The target is a zinc-finger-containing protein from Gammaproteobacteria.

Target sequence: MNIFCTACQSIIKARLTTGAEVYLHRKDLHNLNFWICNDCKNFVGCHKSGNGKKPLGNIATPKIKKMRQQIHARLDPIWQSGRYKRAEVYKILSNKIGKEYHAALIASEEEAEMVLKYIQELELNHEAKI

Starting minibinder sequence: QDELEEEAYDFLENLRDKAESSTLPSADEEEIDEAVEELREARGKITKKQLMSLIAKLFFGGDGSDFSYLASIMSKSDYEQLNKLVELLNQ

Here is the predicted structure of the unmutated complex.
């Protein structure tokens, strides 16, 4: 399957594999499907629905995955506090980036940094209402 | 009713986004719709452990007894939101 690889910064022909290859010490993941980049060895998981082979997003490096976690850690409290609805927050981000926002589609460290900047602007607006 | 449904969608869709942002399996929109309907039918009879089992099964398959994947992606604030959802389900 053709998937964008963030390390390679290109669409590559990903190979279907399982957790037995990419998560050797996580036996609970061994029955799950993954798409791997043969060049960089990074991988992406799959949706459970259908045949279990639809990729969740692009093939991300460990650093991009970590930055996506940092994004959620800052974004989620903004709507979990109740000051904004979740849909409102995601619409604001989508408008700022000019496309529908999905964390799993962040394709570079630069893009992740831009999203973090927009979240900081939302945080400042939230605090200013106090 | 509307509060339960809104809270359930917010929780499950956020968890989907976090699973999609990692290498873990995730649920699609149809699976989340079905789960919200199942939660409405389970009102008044669900524990926190039963809710976590339903979610683990929804996202990762199996019988829902393994919570390690959920624990790997859920923050403290996500657990607080789960507690609110359990309260709504048992009203």
């Amino acid at each position: 399957m053709n998937i964008f690889c963030t390390a390679c910064q290109s669409i590559i022909k990903a190979r279907l594999t399982t957790g037995a290859e990419v998560y050797l010490h996580r036996k609970d993941l061994h029955n799950l499907n993954f798409w791997i980049c043969n060049d960089c060895k990074n991988f992406v998981g799959c949706h459970k629905s259908g045949n279990g082979k639809k990729p969740l997003g692009n093939i991300a490096t460990p650093k991009i995955k970590k930055m996506r976690q940092q994004i959620h850690a800052r974004l989620d409290p903004i709507w979990q506090s109740g000051r904004y609805k979740r849909a409102e927050v995601y619409k604001i981000l989508s408008n700022k980036i000019g496309k529908e926002y999905h964390a799993a589609l962040i394709a570079s460290e630069e893009e992740a940094e831009m999203v973090l900047k927009y979240i900081q602007e939302l945080e400042l607006n939230h605090e200013a209402k106090i | 009713q509307d509060e339960l449904e809104e809270e359930a969608y917010d929780f499950l869709e956020n968890l989907r986004d976090k699973a999609e942002s990692s290498t873990l399996p995730s649920a699609d929109e149809e699976e989340i719709d079905e789960a919200v309907e199942e939660l409405r039918e389970a009102r008044g009879k669900i524990t926190k452990k039963q809710l976590m089992s339903l979610i683990a099964k929804l996202f990762f398959g199996g019988d829902g007894s393994d919570f390690s994947y959920l624990a790997s992606i859920m923050s403290k604030s996500d657990y607080e939101q789960l507690n609110k959802l359990v309260e709504l389900l048992n009203q």

Every structure and binding outcome here is computed rather than measured.

Q: The first candidate changes N to Y at position 14 in the binder's helix 1. N14 hydrogen-bonds to target D76 and rests against W79. True or false: predicted binding changes very little from the starting design.

A: False; predicted binding deteriorates sharply, and the starting design remains the current lead. No reliable complex emerges. The bulky ring probably cannot fit where the small amide reaches D76.

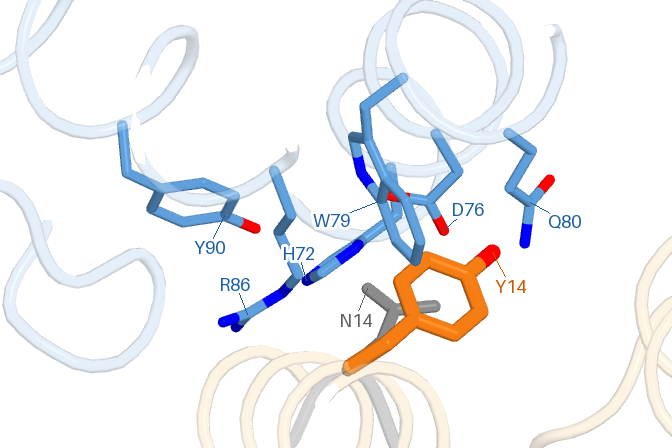
N to Y at position 14 near target D76 and W79, with the old side chain gray, the new one orange and target residues blue. Each close-up shows one of several predicted models, with close polar atoms joined by dashes; only those that persist from model to model count as bonds in the text.

Q: Take Q to E at position 50 in helix 3 and E to R at position 87 in helix 5. Neither original residue consistently touches the target. Is this candidate predicted to bind worse than the current lead?

A: No, it is predicted to bind better, and both edits carry forward. The new residues also stay off the target, so contacts do not explain the gain.

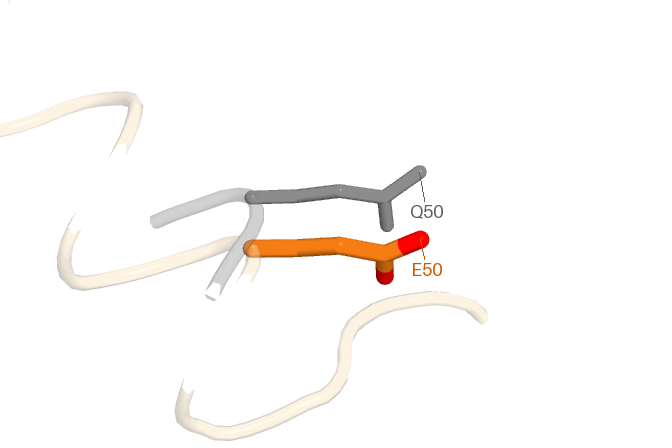
Q to E at position 50, with no target residue close enough to draw.

Q: Consider D to A at loop position 28 and E to M at position 31 in helix 2. Binder D28 hydrogen-bonds to target S49, and binder E31 forms a salt bridge with target K48. Is the predicted effect on affinity enhancing, neutral or detrimental?

A: Detrimental, so neither edit stays. Both contacts vanish and the binder shifts, losing its hydrogen bonds to target K65 and R68. The two polar groups may have helped position it.

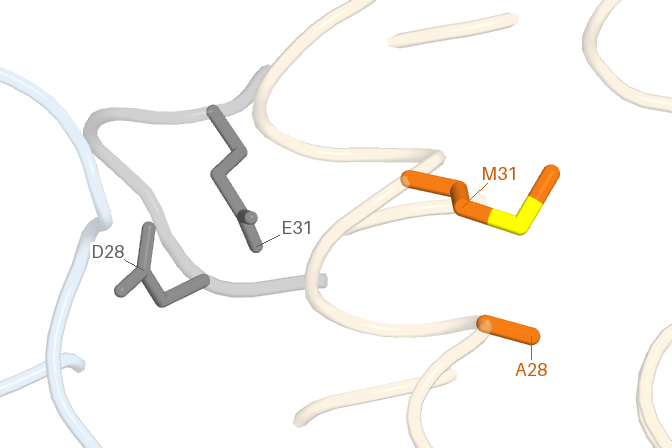
E to M at position 31 and D to A at position 28, with no target residue nearby.

Q: In helix 1, try E to S at position 13 and N to H at position 14. E13 lies against target R86, while N14 contacts target D76 and W79. Is predicted binding at least as good as the current lead's?

A: No, it falls short. Binder S13 hardly reaches target R86. Binder H14 still touches target D76 and W79, but hydrogen-bonds to Q80 instead of D76. Like tyrosine, histidine may suit this spot less well than asparagine, though the serine could also be responsible.

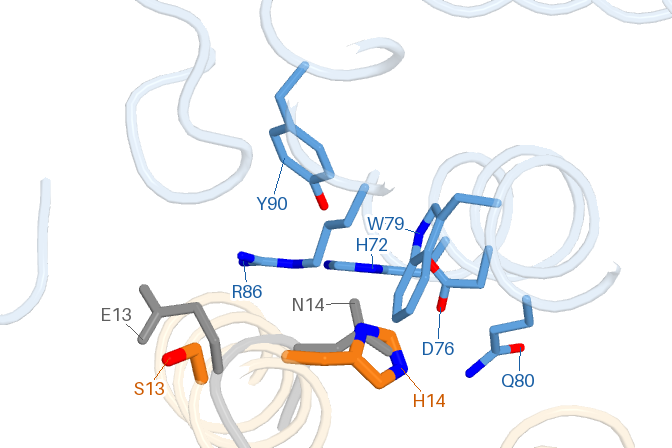
N to H at position 14 and E to S at position 13, near target D76, W79, Q80 and R86.

Q: Take K to A at position 18 in helix 1 and L to F at loop position 24. K18 lies along target H72 and forms a salt bridge with D76; L24 touches target Y23. Would these edits be expected to raise or lower binding?

A: Lower it greatly, so both are dropped. The complex can no longer be modelled with confidence. Alanine cannot supply the salt bridge, and phenylalanine may crowd the loop, but their effects cannot be separated.

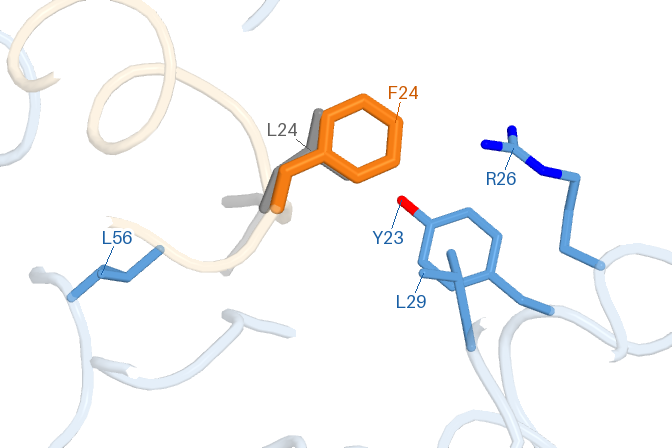
L to F at position 24, near target Y23, R26, L29 and L56.

Q: Consider L to R at position 24 and E to K at position 31. The original residues contact target Y23 and K48, respectively. Does this disrupt the predicted association?

A: Yes, predicted association weakens, and the current lead stands. Neither new side chain holds a contact, and the binder shifts. Both bring positive charge toward a region containing target R26 and K48, so repulsion is plausible.

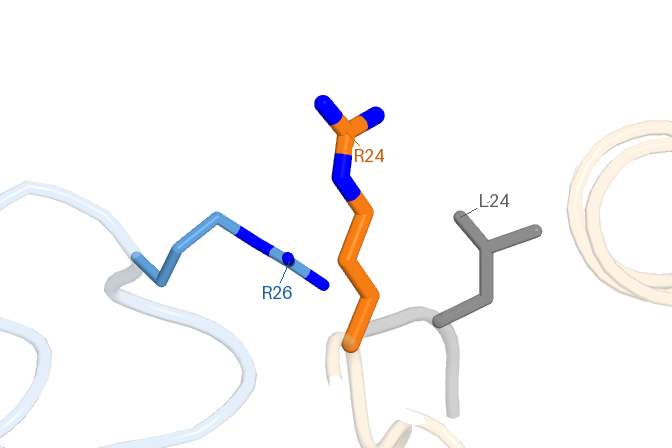
L to R at position 24, with target R26.

Q: The edit is S to M at position 77 in helix 5, where serine hydrogen-bonds to target Q80. True or false: predicted binding changes very little from the current lead.

A: False; predicted binding falls steeply, and serine stays. No dependable binding arrangement is found. Methionine lacks the hydroxyl and is probably too long for this spot.

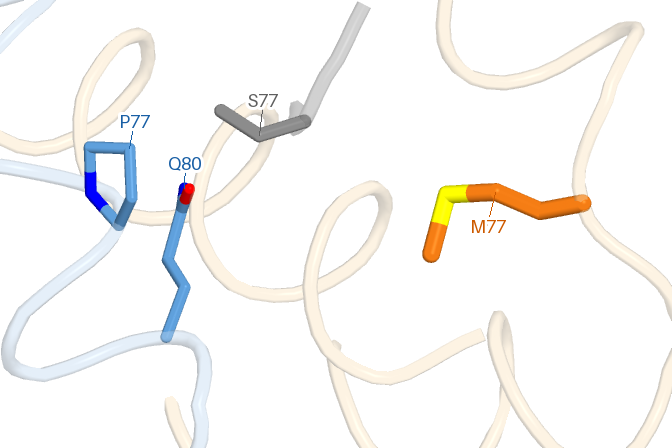
S to M at position 77, near target P77 and Q80.

Q: Try T to G at loop position 23. T23 touches target V44 and K65, hydrogen-bonds to K65, and makes a backbone-to-backbone hydrogen bond with G45. Is this candidate predicted to bind worse than the current lead?

A: No, predicted binding improves, and it becomes the current lead. Glycine keeps only the bond to target G45, while binder E13 gains a salt bridge with target R86. Without a side chain, the loop may settle more comfortably against the target's strand.

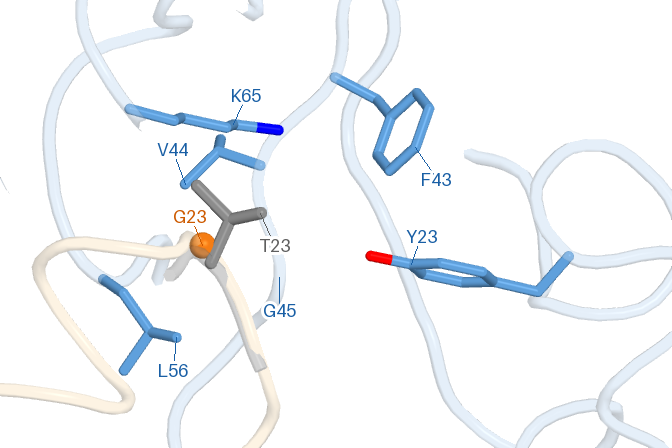
T to G at position 23, near target V44, G45 and K65.

Q: Take E to W at position 13 and S to L at position 77. E13 forms a salt bridge with target R86, and S77 hydrogen-bonds to target Q80. Is the predicted effect on affinity enhancing, neutral or detrimental?

A: Strongly detrimental, so both are discarded. No trustworthy complex is obtained. Leucine may repeat methionine's problem at position 77, and tryptophan replaces the acid facing target R86 with bulk. Either could account for the loss.

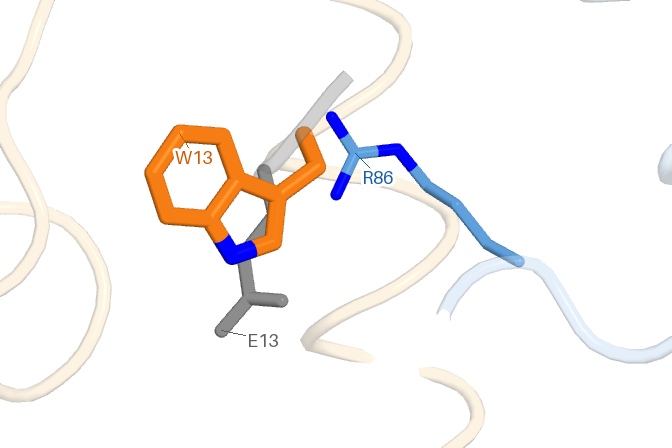
E to W at position 13, with target R86.

Q: Consider K to E at position 57 in helix 3. Binder K57 has a backbone hydrogen bond with target K48. Is predicted binding at least as good as the current lead's?

A: No, it falls short. Binder E57 only grazes target K48, and binder S21 loses contact with target A104. An acid might seem suited to a target lysine, but no salt bridge forms. The charge reversal may instead unsettle the binder locally.

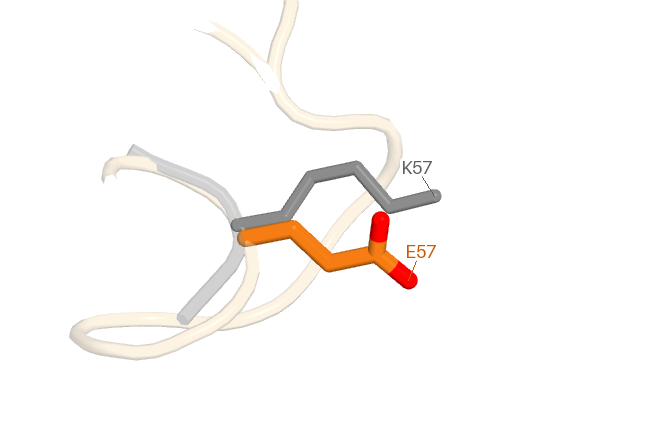
K to E at position 57, with no target residue close enough to draw.

Q: Next door, try L to M at position 58. L58 also has a backbone hydrogen bond with target K48. Would this be expected to raise or lower binding?

A: Neither; predicted binding is about unchanged, and leucine stays. The bond fades, as does the salt bridge from binder E13 to target R86, suggesting that neither is essential.

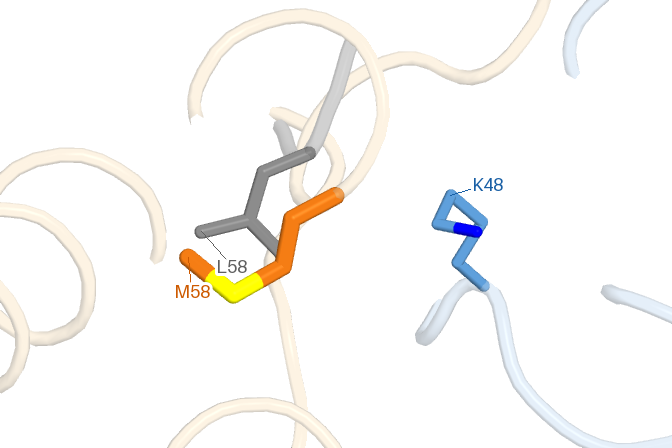
L to M at position 58, with target K48.

Q: In helix 1, take E to Q at position 6 and K to R at position 18. E6 forms a salt bridge with target K85, and K18 contacts target H72 and D76. Does this disrupt the predicted association?

A: Yes, it is predicted to weaken, and neither edit is kept. Binder R18 preserves both contacts, but neutral Q6 lets go of target K85, and binder E13 loses its bridge to target R86. Lost charge pairing may matter, though arginine's larger head could also contribute.

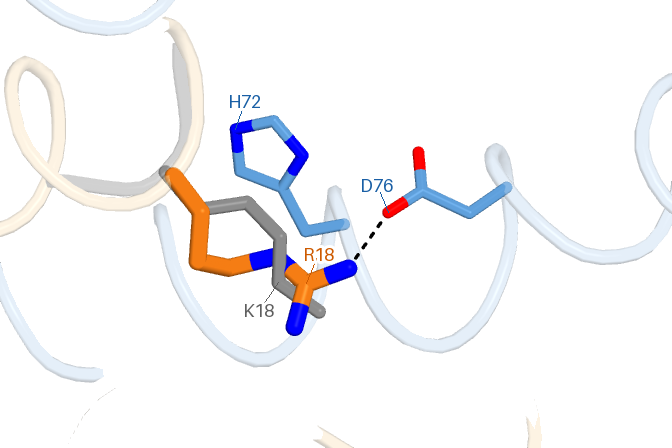
K to R at position 18, with target H72 and D76.

Q: Try G to L at position 23 and P to S at position 25, both in the loop. G23 bonds to the backbone of target G45, and P25 rests on target L29 and L32. True or false: predicted binding changes very little from the current lead.

A: False; predicted binding deteriorates greatly, and both are rejected. Binder L23 keeps the backbone bond and adds contacts with target V44, A60 and K65, while binder S25 retains only target L32. Helix 1 loses its bridges to target K85 and R86. Bulk at position 23 may displace the binder, and losing proline may loosen the loop.

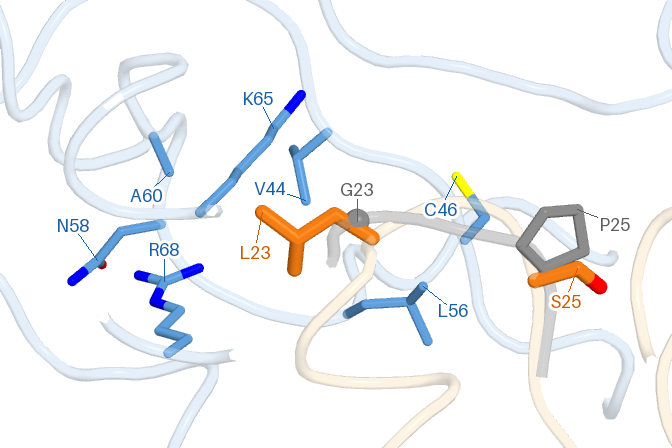
G to L at position 23 and P to S at position 25, near target V44, A60 and K65.

Q: Consider S to T at loop position 75 and Q to F at position 81 in helix 5. S75 has no lasting target contact; Q81 touches target W79 and Q80 and hydrogen-bonds to Q80. Is this candidate predicted to bind worse than the current lead?

A: No, it is predicted to bind better, and both edits carry forward. Binder T75 stays off the target, while binder F81 covers target W79 and Q80 without the hydrogen bond. An aromatic ring plausibly suits the tryptophan, although this edit is never tested alone.

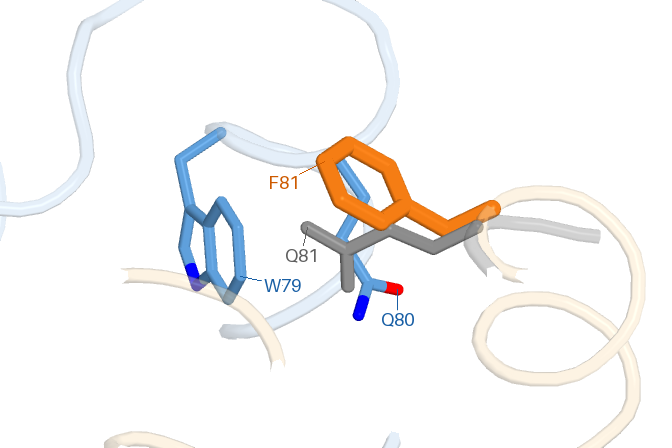
Q to F at position 81, with target W79 and Q80.

Q: Take A to I at position 19 in helix 1 and L to E at loop position 24. A19 makes no regular target contact, and L24 just brushes target Y23 and L56. Is the predicted effect on affinity enhancing, neutral or detrimental?

A: Strongly enhancing, making this the current lead. Binder E24 lies against target Y23 and forms a salt bridge with R26. Binder S22 gains a backbone hydrogen bond with target K65, while binder E31 and L58 release target K48. The acid suits this basic region, but binder I19, though off the target, may help by stabilizing the binder's own structure.

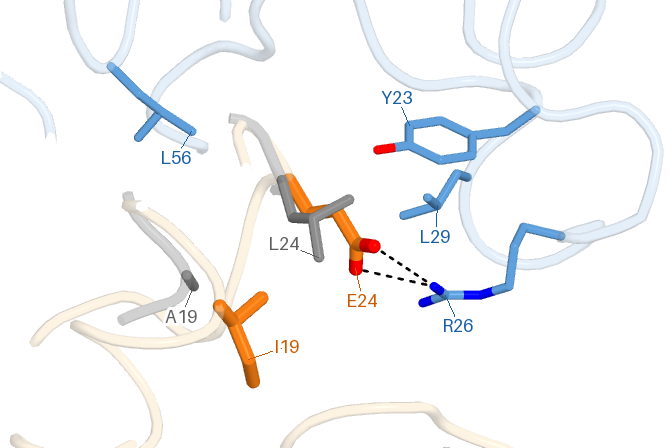
L to E at position 24 and A to I at position 19, near target Y23 and R26.

Q: Try E to M at position 7 in helix 1 and S to K at loop position 65. Neither original residue consistently touches the target. Is predicted binding at least as good as the current lead's?

A: Yes, it roughly matches it, but the edits are not adopted. Both positions remain off the target. A new hydrogen bond from binder K84 to the backbone of target Q80 brings no evident benefit.

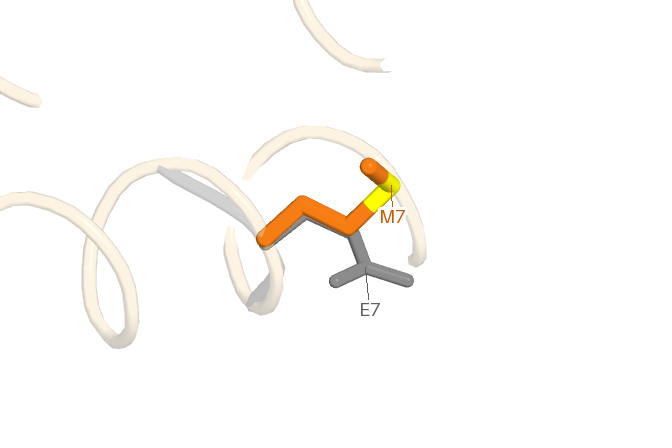
E to M at position 7, with no target residue close enough to draw.

Q: Consider A to S at position 35 in helix 2 and D to S at loop position 66. Neither holds a target contact in the current lead. Would these edits be expected to raise or lower binding?

A: Lower it, so both are dropped. Neither serine engages the target, yet binder E13, E20 and S22 lose contacts with target R86, L56 and K65, respectively, while others form at target H47. The cause is probably indirect.

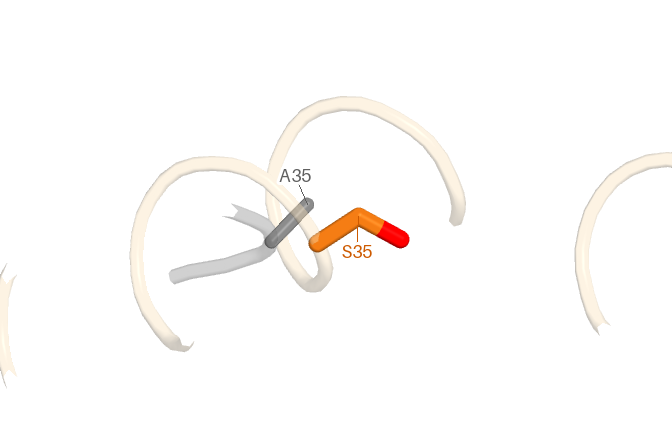
A to S at position 35, with no target residue close enough to draw.

Q: Take D to N at position 10 in helix 1 and E to I at loop position 24. D10 rests against target W79 and R86; E24 touches target Y23 and forms a salt bridge with R26. Does this disrupt the predicted association?

A: No, predicted association is about the same, and the current lead stays. Binder N10 keeps both contacts, I24 touches target Y23 and L29, and binder E31 regains its bridge to target K48. The salt bridge at position 24 therefore looks replaceable, and may not alone explain the earlier gain.

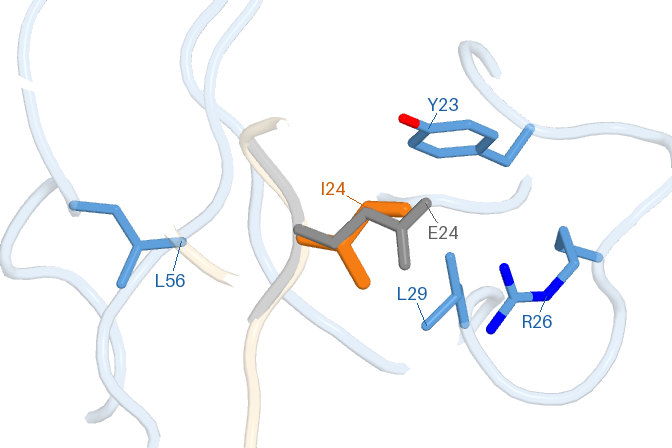
E to I at position 24, near target Y23, R26 and L29.

The best design overall is predicted to bind far better than the start. It carries A to I at position 19, T to G at 23, L to E at 24, Q to E at 50, S to T at 75, Q to F at 81 and E to R at 87.

Final sequence: QDELEEEAYDFLENLRDKIESSGEPSADEEEIDEAVEELREARGKITKKELMSLIAKLFFGGDGSDFSYLASIMTKSDYEFLNKLVRLLNQ

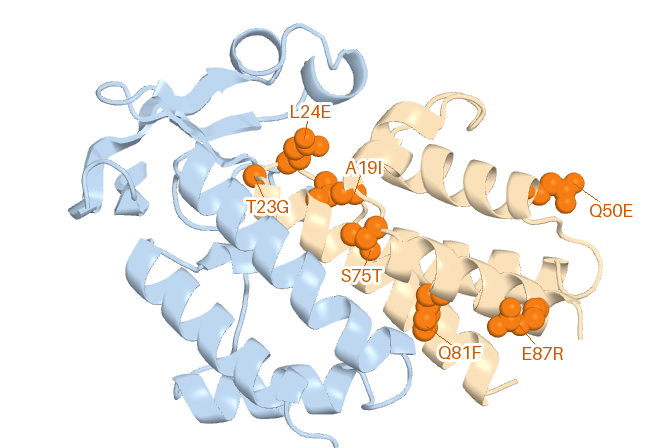
The final complex, with the target pale blue, the binder pale orange and side chains that differ from the start as orange spheres.

The predictions favor a binder whose helix 1 complements the target's charges: a small amide at position 14 and lysine at 18 for target D76, and acids at 13 and 17 near target R86. In the following loop, they favor glycine at 23 against target G45, glutamate or isoleucine at 24 beside target Y23, and proline at 25 against target L32 and F34. In helix 5, they favor a small hydroxyl at 77 for target Q80 and an aromatic ring at 81 over target W79. Several of these preferences rest on paired edits, and position 17 is never varied.

The predictions argue against bulky side chains at binder positions 14, 23 and 77, against adding positive charge at 24 and 31 together, and against an acid at 57.